A nanobody against a YcfL family protein from Ferrimonas

The target, a Ferrimonas YcfL family protein: MRALILGLLLVIGGCSSQTAGIAVRSDTTEVRVDSYAVADDITLAEVKQRNVGGMLQGSALIISTTSTDRYWQYKFTFFDVEGFPIEVDSSNWVPLNLHGGEQRALQATANNAGAISFELVVRPATDE

The starting nanobody: EVQLVESGGGQVETGGSLRLSCQASGSIFSIIHLAWFRQRPGKEREFVATIKWSSGSTTYGSSVKGRFTISRDNAKSTVYLQMNSLKPEDTAVYYCYAYSSTYQSWGQGTQVTVSS

Computed backbone of the complex, before any changes:
Amino acid sequence: MRALILGLLLVIGGCSSQTAGIAVRSDTTEVRVDSYAVADDITLAEVKQRNVGGMLQGSALIISTTSTDRYWQYKFTFFDVEGFPIEVDSSNWVPLNLHGGEQRALQATANNAGAISFELVVRPATDE
Amino acid sequence: EVQLVESGGGQVETGGSLRLSCQASGSIFSIIHLAWFRQRPGKEREFVATIKWSSGSTTYGSSVKGRFTISRDNAKSTVYLQMNSLKPEDTAVYYCYAYSSTYQSWGQGTQVTVSS
């Protein structure tokens, strides 16, 4: 049979590229780039964590590398010692408006003392 | 994966100029942005300037805009920071930073001291 049928099967999941962005984690220096357009328009640096009052606080510095205003959203997700996400249902996307060239510190504090690391995801805002 | 070596730091009078260099080596084609950051005494590291590796487009922090210029020489895999009209507040360790598609990389830093 011809390869045309196989091409049709690859479309069943639909592309999720509309959620594409970039992600960093506090427990590695690796960067996940799901969208090079997003990675071209922002830089993340100073990915750090510390304990504040017995809870993990995560932070990162975001820089808009564009000349115009852009609308983003970001989310912190915290993980326990076994790598399982904590507080998933209370973790929300936070809107973030950045002027061209703007630097801003992003931070969040875990509500669970079991948190030992985090992931920060940044993606374009959609109709928000 | 990308190695960065800064040079050009030193001591200079208020109102003077200094030019920093940052040479990149390794997986340089993975670089998206090269940037300068600085850490002033007792302060957190802060953004100074960035340049997109492919296009050469630049972005500056508000405290240095109009006084500092970031530029590149792709043939030498080198990024420069021209610092003019220096103030004592510019005294800091200046770090080169590479943001790549897989890793973030920092240089060792170079000290700039602006005397009054």

The site was mostly beta strand, including target Val31, Thr43 to Ala45, and Ile63. Beside these lay a helical stretch carrying Ala39, Asp40 and Asp41, and the loop residues Glu46 and Thr65. The nanobody met this surface with all three CDRs and part of its framework. Numbering is sequential along each chain and follows no antibody scheme. All structures and outcomes here were computed, not measured, and real binding may differ.

The first trial, Thr50His in CDR2, severely compromised predicted affinity. The threonine had rested against target Thr65, and with histidine the nanobody could not be placed reliably. The ring may have been too bulky for that space.

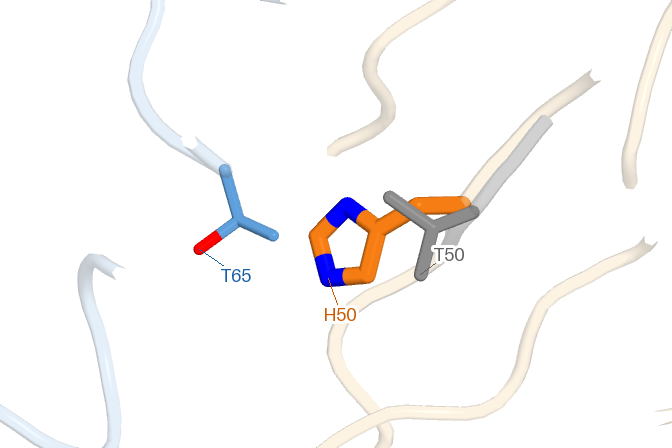
Thr50His beside target Thr65, with the old side chain gray, the new one orange and the target blue. Throughout, dashed lines are the polar contacts of just the one model drawn; the discussion ignores those that don't recur across predictions.

Predicted affinity following Tyr103Phe in CDR3 turned out essentially unchanged. The tyrosine had lain against target Glu30, whereas phenylalanine only grazed Thr29 and Val31. The hydroxyl seemed dispensable, and the starting design remained the current lead.

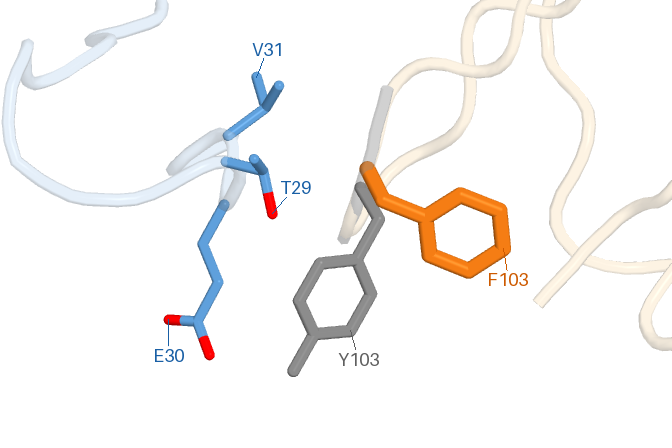
Tyr103Phe with target Thr29, Glu30 and Val31.

The binder with Ser101Glu, also in CDR3, matched the current lead in modelled binding. Both side chains leaned on target Tyr36, and the added charge found no salt-bridge partner.

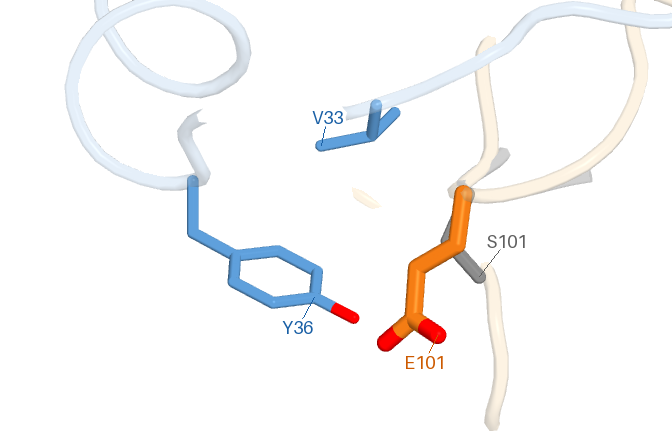
Ser101Glu with target Val33 and Tyr36.

Per the model, binding after His33Tyr in CDR1 moved sharply downward. Histidine had hydrogen-bonded to the backbone of target Ala39 and Asp40 while fitting against Asp40 and Thr65. Tyrosine gave no trustworthy complex, probably because its longer ring could not reproduce that close polar fit.

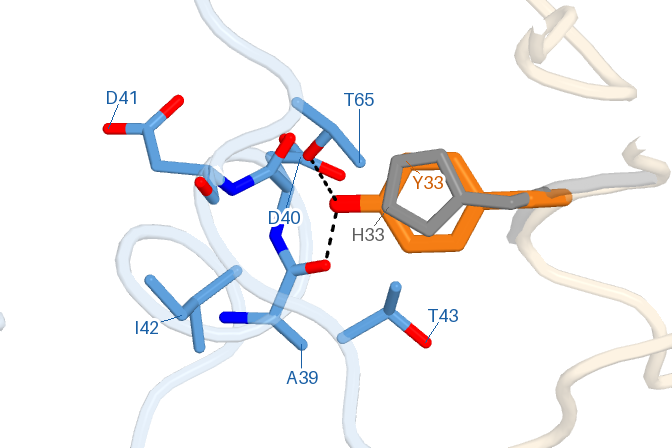
His33Tyr with target Ala39 through Thr43, and Thr65.

Applied to this binder, Gln104Asn in CDR3 was predicted to be neutral. Glutamine had pressed against target Val31, while the shorter asparagine merely brushed Val24, Thr29, Val31 and Leu44. Packing gained and lost elsewhere may have evened out.

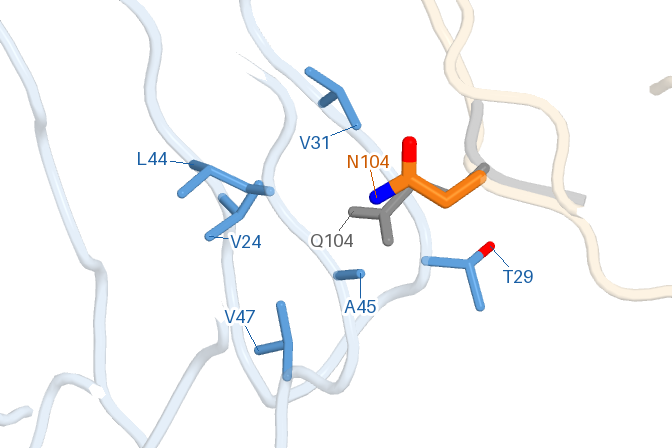
Gln104Asn amid target residues including Val24, Thr29, Val31 and Leu44.

The Tyr97Glu swap in CDR3 lowered computed affinity. Tyrosine had covered target Thr43 and Ala45 and hydrogen-bonded to the Leu44 backbone; glutamate scarcely reached Thr43. Binder Gln104 picked up a bond to that backbone, but His33 and Lys52 lost their packing against target Thr65. A carboxylate was apparently a poor substitute for a ring on this uncharged stretch of strand.

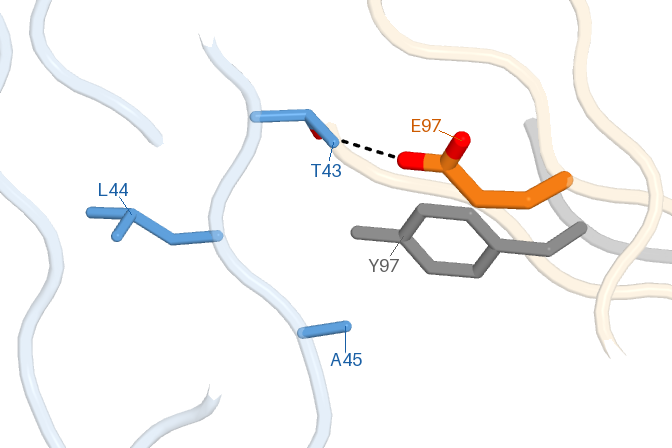
Tyr97Glu with target Thr43, Leu44 and Ala45.

Expected affinity following Tyr97Val turned out far lower, and no dependable binding arrangement emerged. Taken with the glutamate result, this suggested that hydrophobicity alone was insufficient and that the position needed tyrosine's reach, ring or hydroxyl.

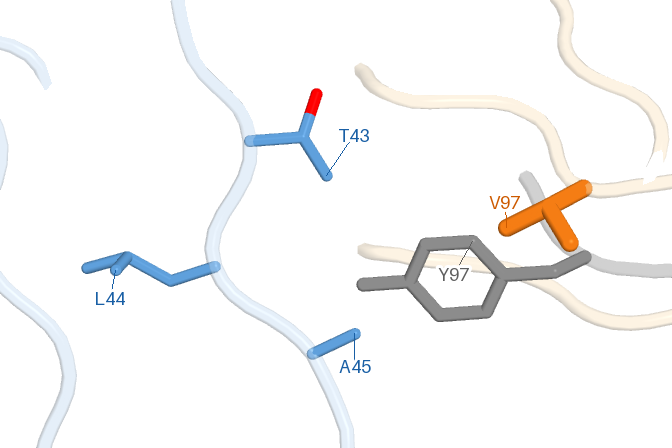
Tyr97Val with target Thr43, Leu44 and Ala45.

The binder with Lys52Pro in CDR2 was predicted to underperform the current lead by a wide margin. Lysine had formed salt bridges with target Asp40 and Asp41 and a hydrogen bond to the Thr65 backbone. Proline, which left the docking uncertain, could supply neither interaction and may also have distorted the loop.

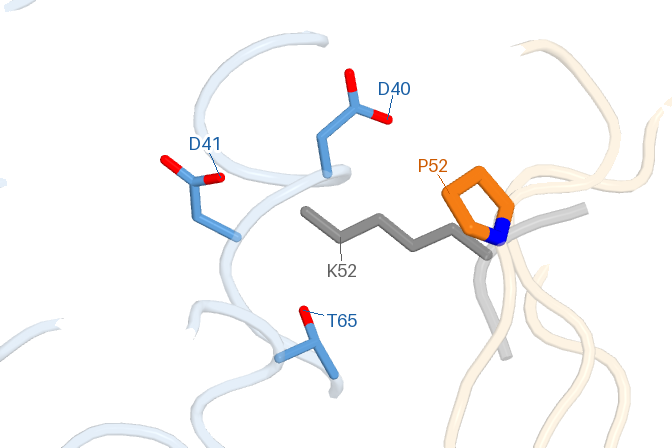
Lys52Pro with target Asp40, Asp41 and Thr65.

Modelled binding after Ser100Thr in CDR3 moved strongly upward, and this variant became the current lead. Either residue only skimmed target Val31. Elsewhere, binder Phe47 lost a hydrogen bond to target Gln103, and binder Thr50 and Thr59 came away from target Thr65, so the contacts did not explain the gain. Conceivably the branched threonine steadied the loop.

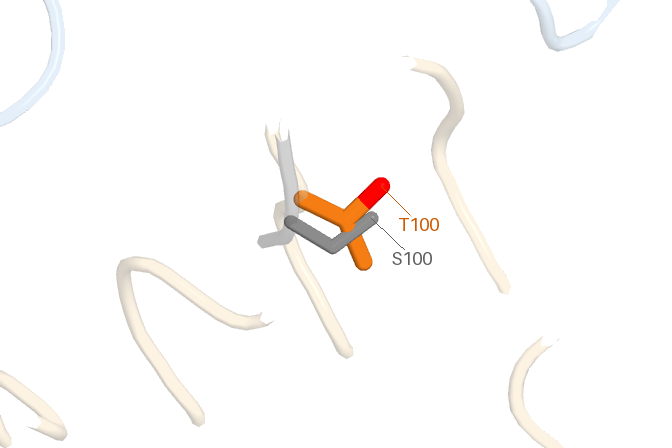
Ser100Thr, with no target residue near enough to draw.

Applied to the new lead, Thr102Val in CDR3 was predicted to benefit binding, and it was kept. The main-chain hydrogen bond with target Val31 persisted. New hydrogen bonds ran from binder His33 to target Asp40, and from binder Tyr99 to the backbone of target Ala39 and Ile42, suggesting an indirect effect on how the nanobody sat.

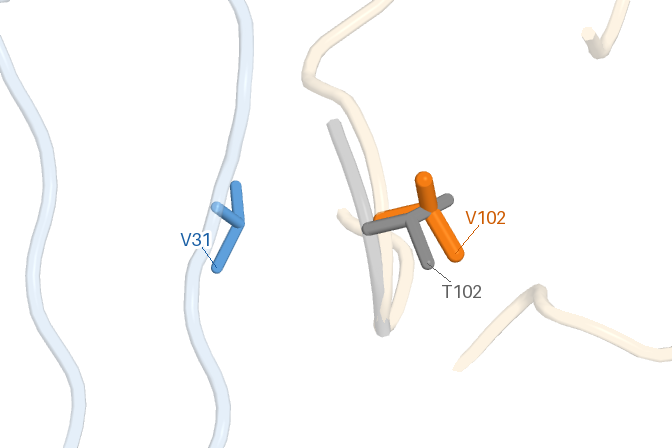
Thr102Val with target Val31.

The Tyr99His swap in CDR3 cut predicted affinity steeply. Besides making those backbone bonds, tyrosine had nestled among target Ile22, Ala39, Ile42, Thr43 and Leu44. Histidine lost the bonds and packed only against target Val31 and Thr43, perhaps being too polar for these largely hydrophobic surroundings.

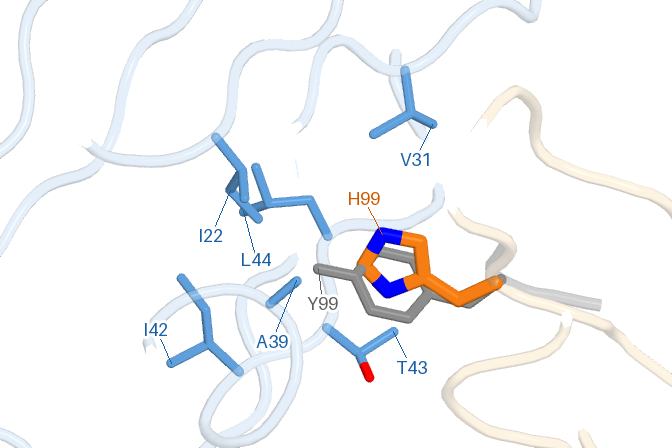
Tyr99His with target Ile22, Val31, Ala39 and Ile42 through Leu44.

Computed affinity following Tyr99Val turned out about level with the current lead, which kept its tyrosine. Valine made only glancing contact with target Thr43 and Leu44, so the missing tyrosine bonds could not alone explain the histidine result. A small nonpolar group may have been easier to accommodate, and new packing by binder Ile32 and His33 may have compensated.

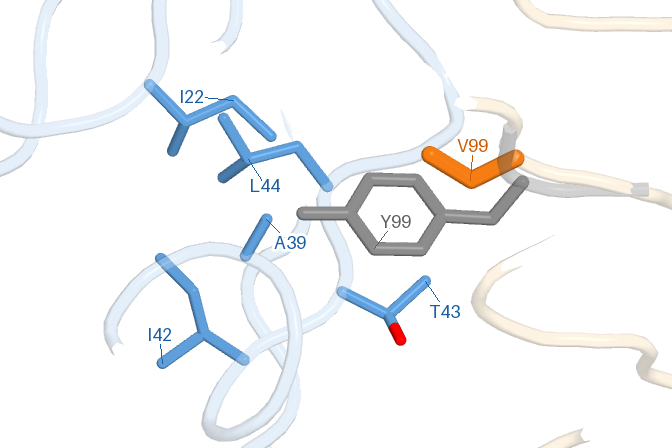
Tyr99Val with target Ile22, Ala39 and Ile42 through Leu44.

The binder with Gln104Leu was predicted to outbind the current lead, and replaced it. Leucine retained a main-chain hydrogen bond with target Thr29 and extended the packing from Val31 to Val24 and Val47. This valine cluster plausibly preferred a hydrocarbon to the amide of either glutamine or asparagine. Binder Thr50 also gained a hydrogen bond to target Thr43.

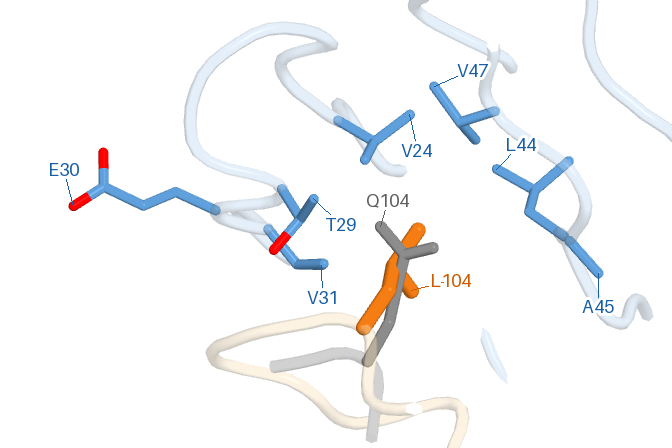
Gln104Leu amid target residues including Val24, Thr29, Val31 and Val47.

Per the model, binding after Tyr103Lys moved neither up nor down, and the swap was not kept. Tyrosine had by now been hydrogen-bonding to target Glu30; lysine lay along Thr29 and Glu30 without forming a salt bridge. As with phenylalanine, the position looked tolerant.

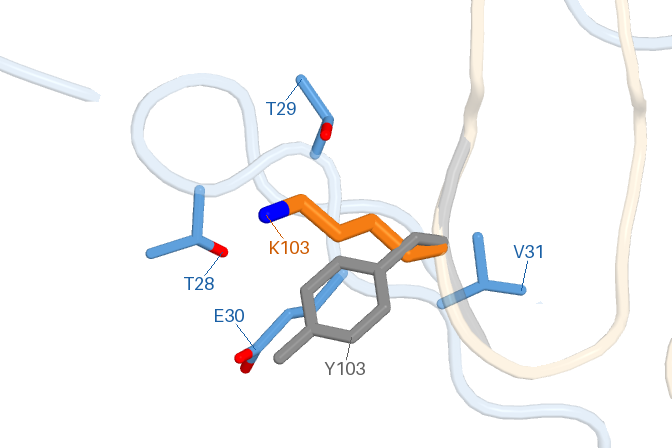
Tyr103Lys with target Thr28 through Val31.

Applied to the current lead, Val102Met was predicted to be neutral for binding, so valine stayed. The hydrogen bond with target Val31 survived again, as suited an interaction between main-chain atoms, and the longer side chain added no contact.

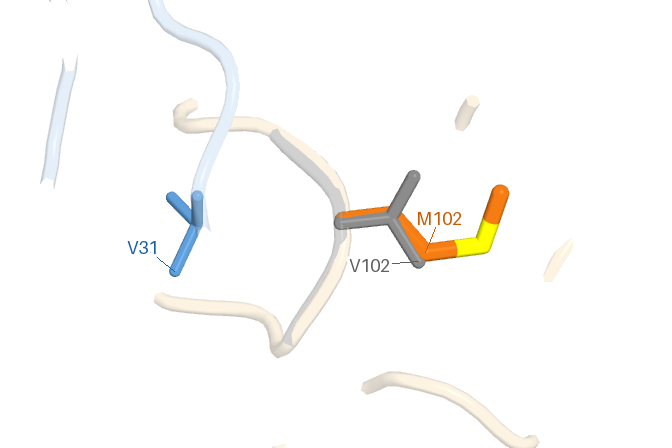
Val102Met with target Val31.

The best design carried Ser100Thr, Thr102Val and Gln104Leu. Its interface was confidently modelled, and its predicted binding was far better than that of the starting nanobody.

Its sequence: EVQLVESGGGQVETGGSLRLSCQASGSIFSIIHLAWFRQRPGKEREFVATIKWSSGSTTYGSSVKGRFTISRDNAKSTVYLQMNSLKPEDTAVYYCYAYTSVYLSWGQGTQVTVSS

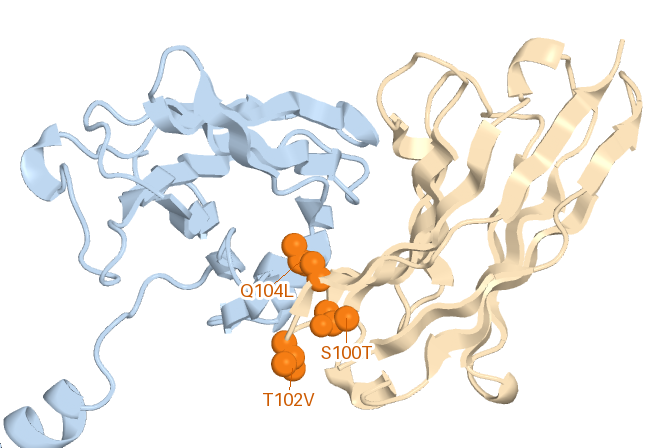
The final complex, with the target pale blue, the binder pale orange and the Ser100Thr, Thr102Val and Gln104Leu side chains as orange spheres.

For this target, the predictions favored a binder with His33 hydrogen-bonding around target Asp40, a positive Lys52 facing the acidic helix, a compact Thr50, and Tyr97 spanning the target strand at Leu44 and Ala45. They also favored a CDR3 whose backbone paired with target Thr29 and Val31, with threonine at binder position 100, a nonpolar residue at 102 and leucine at 104 against the target's valines. Binder positions 101 and 103 tolerated the swaps tried, and 99 accepted tyrosine or valine. The changes to avoid were bulkier rings at 33 and 50, proline at 52, glutamate or valine at 97, and histidine at 99.